# Fitting a helical minibinder to a DUF3445 protein

The target is a DUF3445 domain-containing protein from Rhodobacterales: MILQTHMPYDPADRPRLPGIRPLEPAEWLLVDDAFAAQMAERERLITTGREAVIAECPGARPAILEALEVILERLPEGYAREGDDVVRPDGATAQIDRTDPLATLGHLVQDDICIMQRPDGGDEHVLTAAVLCFPARWRLAEKIGRPLIAIHEPVPEYDSCLAPRVQRLFDGVRVGRPLWRVNELWTDDPTLFQPEPPANRPKWRGAESRYLRSERQCLVRLPETGAVVFSIHTYMVAAEKMPSRRPADAPAE

The starting binder is a 65-residue minibinder: MSFFERLLELYMRFRREYVERNGSDGSDEFDDMFLFYLIFLFFNGFDDGEDVIEEFEEEFEAFLR

Co-folded model of the target and the binder:
């Protein structure tokens, strides 16, 4: 069981919509008290179950390599680099291997890394690459290579309206304007790697849940390829350690 | 009407209301929120989720308060 003792935000405290925040560059890739344990689990998954956690479409390599270089430049305090060796905050060394950049990313940071981009000749952003060790009840193999809109039945009238709209939404993720948001996923199962979609859609809200799973999600536009990085820092915290377990909307006296 | 059509109608209505209150500057924030919801739906595969519709309505109504 891999838990943090806290997270740097309270996902149940929602003082205003839209809940989206500008991301300060130094705050992108965070390190927490579960770093060593999470990195050991990520290394195990990449080594023994690679096909479940790493996927890459043809033509994605330039964006993946750019993401690697940008992330190397933005590593937080506690990292040290000696050539192609990176000493992590836990004292372990991760080797930079540009022939296997997604696995390199998976050994460098706690974040899962997804690449979304418009493939050659396409009009829509597609999930083209990922190192995704901590899925929340979904399978990476079912998502890779798919555009965002293709997750729904075609709706001809709204599809012609929606496609240009979705492209304009992605245009809002500009170089120098990174964004972040958090979610709130209550559960009794603290397992981080959950690749199996449930038979019924799971409820993620419940006062009796013993753990809060929260994803700190970032969107970062890469300047050279124009790809968008969607990064996910997964927190799993015991419910009793969250201030929001107090009745947040109890009536004011 | 399909789940996605309902979600799109809610988005378009709420965006219009938000822009009327706050001008075009507010539209970027609202569009960013919808982008994150689309990414969430992409990964979670909710085709007919009434809970997602209710969740989206709750977030926007909290914004109007």
């Amino acid at each position: 069981m891999i838990l943090q003792t806290h997270m740097p935000y309270d996902p149940a405290d929602r003082p205003r919509l839209p809940g989206i925040r500008p991301l300060e560059p130094a705050e992108w890739l965070l390190v927490d008290d579960a770093f060593a344990a999470q990195m050991a689990e990520r290394e195990r998954l990449i080594t023994t179950g690679r096909e479940a956690v790493i996927a890459e479409c043809p033509g994605a390599r330039p964006a993946i390599l750019e993401a690697l270089e940008v992330i190397l430049e933005r590593l937080p305090e506690g990292y040290a680099r000696e050539g192609d060796d990176v000493v992590r905050p836990d004292g372990a060394t991760a080797q930079i291997d540009r022939t296997d950049p997604l696995a390199t990313l998976g050994h460098l940071v706690q974040d899962d890394i997804c690449i979304m981009q418009r493939p050659d000749g396409g009009d829509e952003h597609v999930l083209t690459a990922a190192v995704l060790c901590f899925p929340a009840r979904w399978r990476l193999a079912e998502k890779i290579g798919r555009p965002l809109i293709a997750i729904h039945e075609p709706v001809p009238e709204y599809d012609s309206c929606l496609a240009p709209r979705v492209q304009r939404l992605f245009d809002g993720v500009r170089v120098g304007r990174p964004l972040w948001r958090v979610n709130e996923l209550w559960t009794d199962d603290p397992t981080l790697f959950q690749p199996e979609p449930p038979a019924n859609r799971p409820k993620w809200r419940g006062a009796e849940s013993r753990y809060l799973r929260s994803e700190r999600q970032c969107l970062v536009r890469l300047p050279e390829t124009g790809a968008v990085v969607f990064s996910i820092h997964t927190y799993m915290v015991a419910a009793e350690k969250m201030p929001s377990r107090r009745p947040a909307d109890a009536p004011a006296e | 009407m399909s789940f996605f059509e309902r979600l799109l109608e809610l988005y378009m209505r709420f965006r219009r209301e938000y822009v009327e209150r706050n001008g075009s500057d507010g539209s970027d924030e609202f569009d960013d929120m919808f982008l994150f919801y689309l990414i969430f739906l992409f990964f979670n595969g909710f085709d007919d989720g009434e809970d997602v519709i209710e969740e989206f309505e709750e977030e926007f109504e909290a914004f109007l308060r």

The binder's central helix lies on a hydrophobic patch that includes target L127, L148, F170, L219 and F230. Its first helix lies against target Y158 and L162, and its third reaches target L17. All structures and binding effects here come from prediction, not laboratory measurement.

Each round edits the template, the best design so far. Edited positions always belong to the binder.

## The central helix and its neighbours

Problem 1. Do D32->H, M33->L, F40->N and D47->E strengthen binding?

Solution. Yes, predicted binding strengthens, and this becomes the template. On the central helix, H32 trades a salt bridge with target R177 for a hydrogen bond to the target G172 backbone, and L33 exchanges target L17 for R181. N40 hydrogen-bonds to target Q217, where phenylalanine had no steady partner, and loop residue E47 gains a salt bridge with target R201. The new polar pairings plausibly help, though no edit is tested alone.

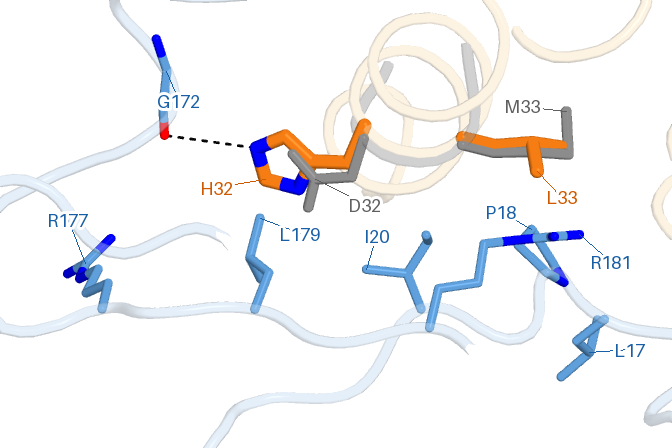
D32->H and M33->L near target P18, G172, R177 and R181, with old side chains gray, new ones orange and target residues blue. Throughout, dashed lines are the polar contacts of just the one model drawn; the text counts only contacts that most of the models share.

Problem 2. What is the expected outcome of F4->N and F43->Y?

Solution. Binding is likely impaired relative to the template. On the first helix, N4 moves from target A150 to Y158 and L162. Y43 keeps target C114, W138 and F230 but loses L127, and its backbone hydrogen bond switches from target K143 to W138. The added hydroxyl may suit this greasy pocket poorly.

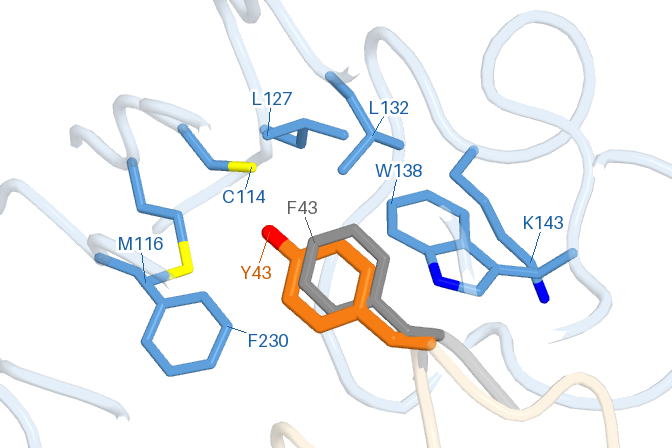
F43->Y among target C114, L127, W138 and F230.

Problem 3. Claim: F4->T, F42->M and D48->Q make a better binder. Agree or disagree?

Solution. Disagree; it is predicted to bind worse. M42 keeps target L127 and L148 but lacks the ring's packing against K143, R146 and P147. In the loop, Q48 touches target P198 and gives up a salt bridge with R201, while T4 only grazes the target. Lost packing and lost charge pairing could both contribute.

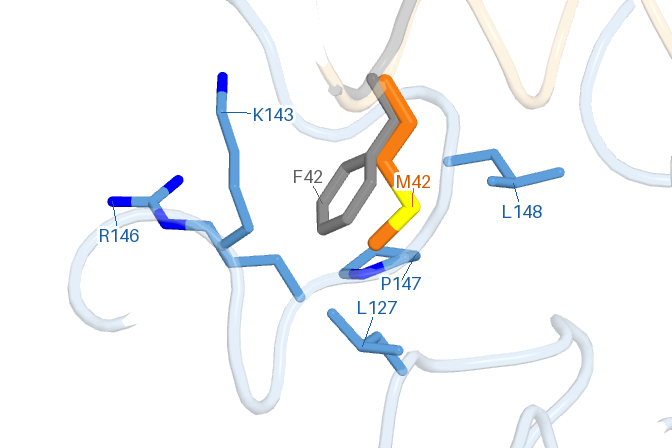
F42->M beside target L127, K143, R146, P147 and L148.

Problem 4. Are L8->V, M12->F, F43->R and E59->F good or bad news for binding?

Solution. Bad news: predicted binding suffers greatly. R43 forms a salt bridge with target E215 but loses C114, L127 and F230, probably a poor trade for a hydrophobic anchor. On the third helix, F59 cannot keep glutamate's salt bridge with target R181. On the first, V8 adds target Y158, and F12 moves from target L162 to C161.

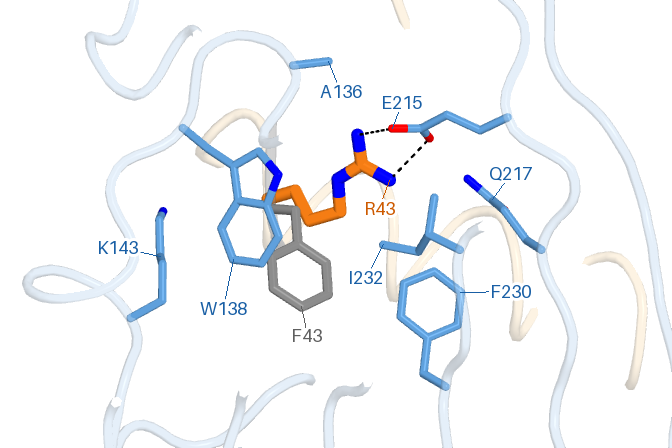
F43->R near target W138, E215 and F230.

Problem 5. Suppose F36->L, F42->H and E59->K are introduced. What happens to binding?

Solution. It would probably weaken sharply. L36 gains target F230 but loses I20 and Q217. H42 hydrogen-bonds to the backbone of target L148 and A150 but leaves L127, R146 and P147. K59 replaces a salt bridge with a positive charge near target R14 and R181, so repulsion may compound the lost aromatic packing.

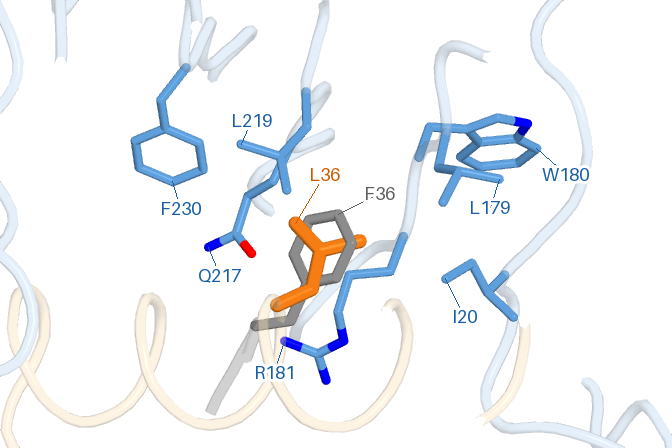
F36->L among target I20, R181, Q217, L219 and F230.

## The outer helices and the hydrophobic patch

Problem 6. Is binding gained or reduced with F4->Y and F63->S?

Solution. Neither; predicted binding is about unchanged, so the template stays. The binder shifts, and Y4 leaves target A150 to pack against I149, I151 and H152 and hydrogen-bond to the L148 backbone. On the third helix, S63 loses the ring's contacts with target L17 and P18. Gain and loss may cancel, or both may matter little.

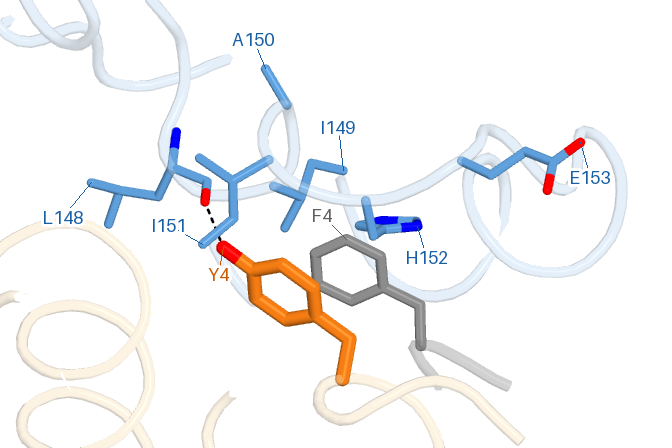
F4->Y beside target L148, I149, I151 and H152.

Problem 7. Do F4->Y, E29->D and F36->M strengthen binding?

Solution. No, predicted binding stays about the same, and the edits are dropped. Y4 now rests on target Y158 and L162, and D29, like the glutamate before it, hardly reaches the target. M36 keeps target I20, R181 and L219 and gains F230, but loses L179, W180 and Q217. A long, flexible side chain may be a passable substitute for the ring.

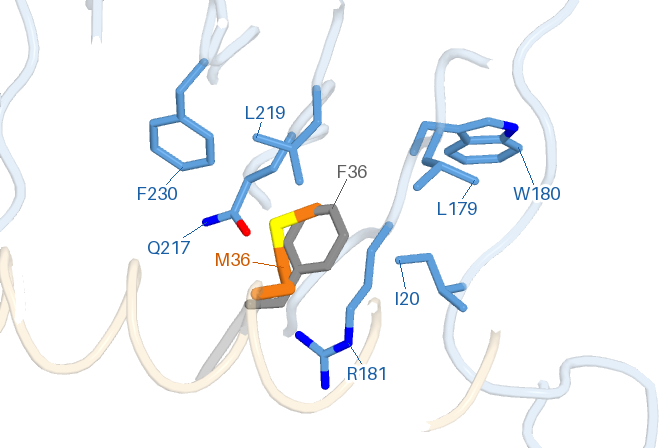
F36->M among target I20, R181, L219 and F230.

Problem 8. What is the expected outcome of L35->F, F36->L and E59->R?

Solution. Binding is likely impaired relative to the template. F35 exchanges target L169 for V173, while L36 retains only target R181 and L219, suggesting an underfilled pocket. R59 loses the salt bridge with target R181 and brings positive charge near R14. Any of these could be costly.

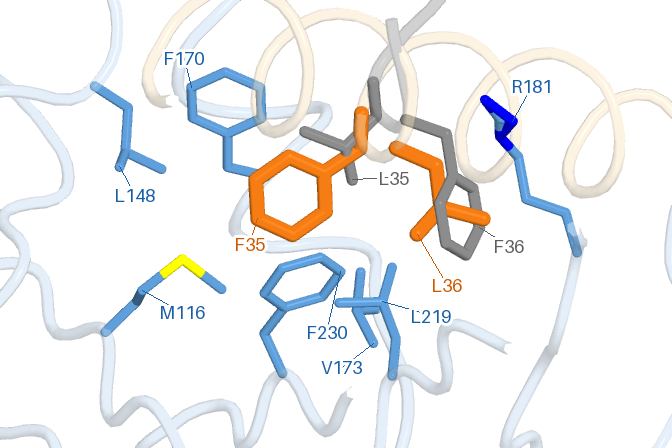
L35->F and F36->L near target F170, V173, R181 and L219.

Problem 9. Claim: I39->L and A62->V make a better binder. Agree or disagree?

Solution. Agree; it is predicted to bind better and becomes the template. In the central helix, L39 keeps target L219 and F230 and trades M116 and F170 for L148. On the third helix, V62 packs against target L17, where alanine merely brushed R16. Binder N40 also gains a hydrogen bond to target N183. Both edits remain hydrophobic, so better shape matching is a reasonable inference.

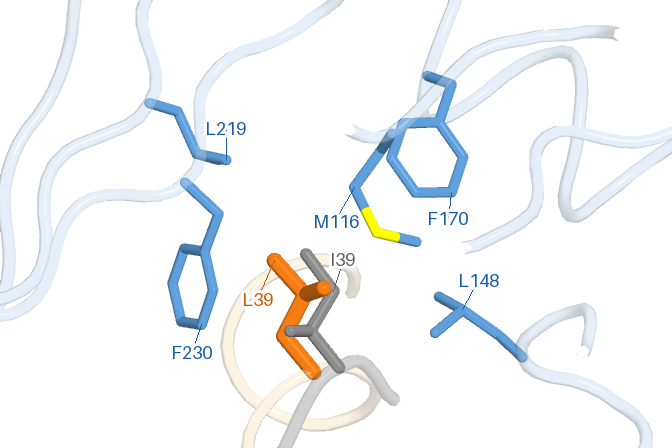
I39->L among target M116, L148, F170, L219 and F230.

Problem 10. Are L8->A, L33->A and F34->Y good or bad news for binding?

Solution. Bad news: modelled binding falls, and the binder shifts. A8 keeps target L162 but loses Y158, and A33 touches target P18 in place of I20 and R181. Y34 rests on target L169 as phenylalanine did. Shortening the leucines probably removes supporting packing.

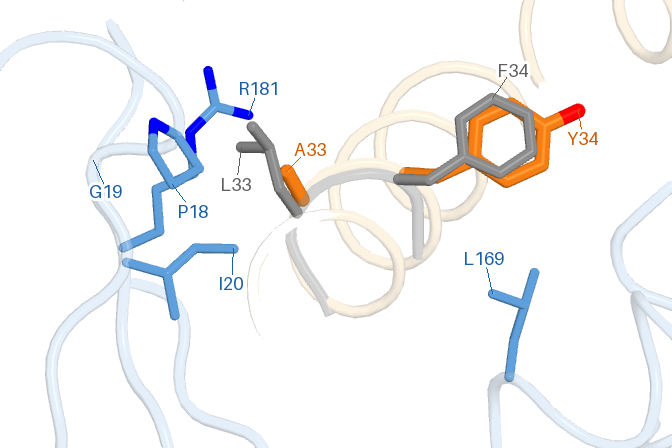
L33->A and F34->Y near target P18, I20, L169 and R181.

Problem 11. Suppose F4->R and E59->R are introduced. What happens to binding?

Solution. It would probably weaken greatly. The binder moves, and R4 keeps target L162 but trades I151 and H152 for I149. R59 has no stable partner, whereas glutamate touched target L17, hydrogen-bonded to the G19 backbone and paired with R181. Every replacement of E59 so far accompanies a setback, which suggests its charge matters, though other edits are always present.

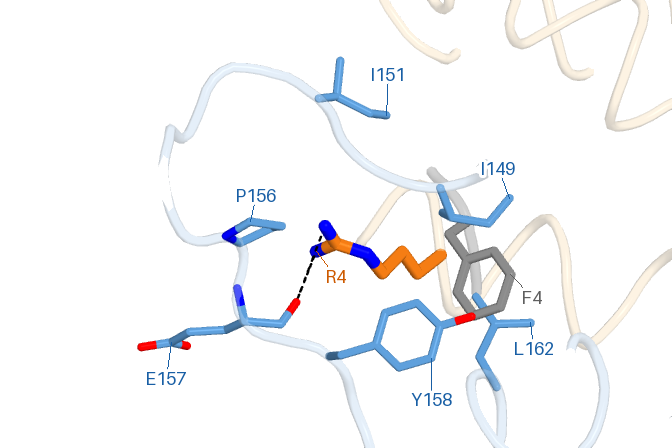
F4->R near target I149, I151 and L162, with the old binder laid onto the new pose.

Problem 12. Is binding gained or reduced with F4->Y, E5->M and L39->E?

Solution. Reduced, by a large predicted margin, and the binder shifts. Y4 hydrogen-bonds to the backbone of target L148 and A150, and M5 adds target V155 to its Y158 contact. E39 loses target L219 and puts a carboxylate against L148 and F230. Burying that charge is the likeliest cost, since Y4 appears in two neutral rounds.

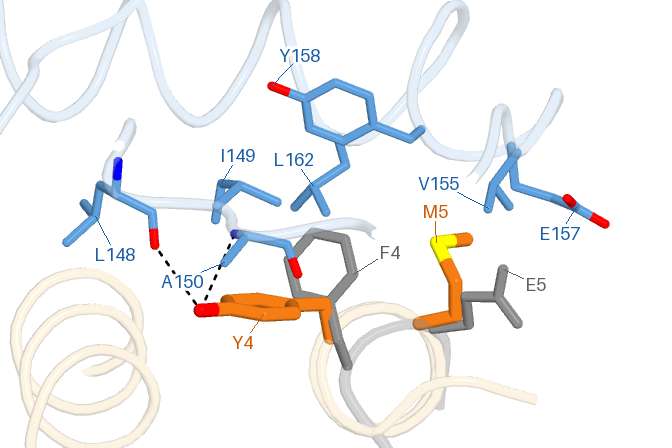
F4->Y and E5->M near target L148, A150, V155 and Y158.

## The loop and the interface rim

Problem 13. Do F4->V, G45->P and F63->I strengthen binding?

Solution. Yes, predicted binding strengthens, and this becomes the template. V4 keeps target I151 and H152 while losing L162, and I63 preserves contact with target P18. In the loop, P45 packs against target W138, where glycine only skimmed R201. Binder F46 gains target P198, and binder Y37 hydrogen-bonds to target R181. Proline may stiffen the loop usefully, but its contribution is not isolated.

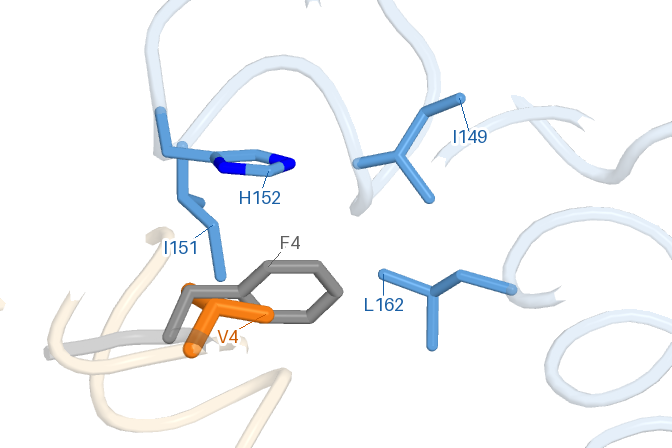
F4->V beside target I151, H152 and L162.

Problem 14. What is the expected outcome of E29->A and E57->R?

Solution. Binding is likely comparable to the template, which is retained. Position 29, on the central helix, only grazes the target before and after, and position 57, on the third, has no steady partner. Charge probably matters little at such peripheral sites.

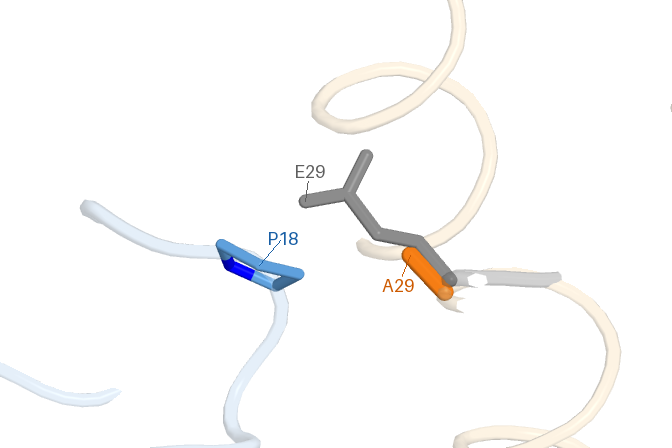
E29->A near target P18.

Problem 15. Claim: L35->S, L38->Y, F46->L and E59->K make a better binder. Agree or disagree?

Solution. Disagree; it is predicted to bind far worse, in a shifted position. S35 hydrogen-bonds to the target L169 backbone but loses L219. Y38 packs against target L148, I149, I151 and V166, where leucine made only light contact. L46 trades target P198 and R201 for R137 and L185. K59 finds the target R16 backbone but forfeits the bonds to G19 and R181. The new contacts apparently cannot repay these losses.

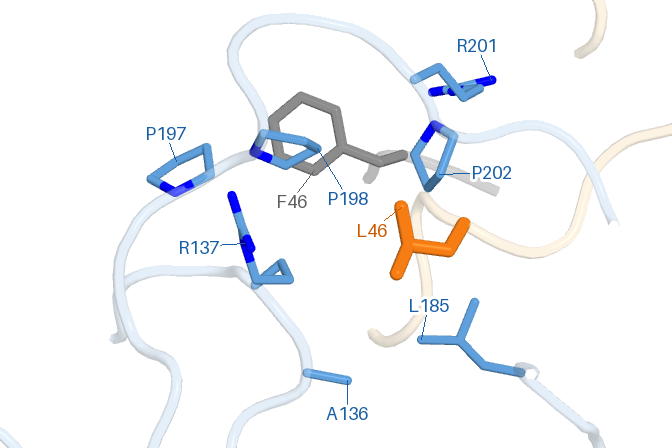
F46->L near target R137, L185, P198, R201 and P202.

## What the target asks of a binder

The best design comes from round 13, carries the edits of rounds 1 and 9 as well, and is predicted to bind far better than the start: MSFVERLLELYMRFRREYVERNGSDGSDEFDHLFLFYLLNLFFNPFEDGEDVIEEFEEEFEVILR

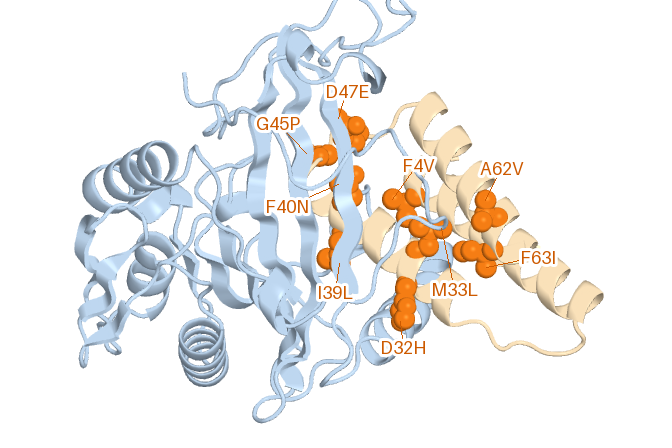
The final complex, with the target pale blue, the binder pale orange and side chains that differ from the start as orange spheres.

The predictions favor a hydrophobic central helix, though edits always come in groups and single-position preferences remain inferences. Binder L35 and L39 cover the patch around target L219, while F42 and F43 pack around target L127. Binder F36 lies against target L179 to R181, where methionine also seems tolerable.

Around this core, the predictions favor polar partners: binder H32 for the target G172 backbone, N40 for target N183 and Q217, and acidic D48 and E59 for target R201 and R181. Binder P45 and F46 supply loop packing, and modest hydrophobic residues at 4, 8, 33, 62 and 63 suit the rim.

They disfavor charge at binder positions 39 and 43, polar residues at 35 and 42, leucine at 36, and loss of the acid at 59. A new hydrogen bond or salt bridge does not appear to compensate for disrupting the hydrophobic core.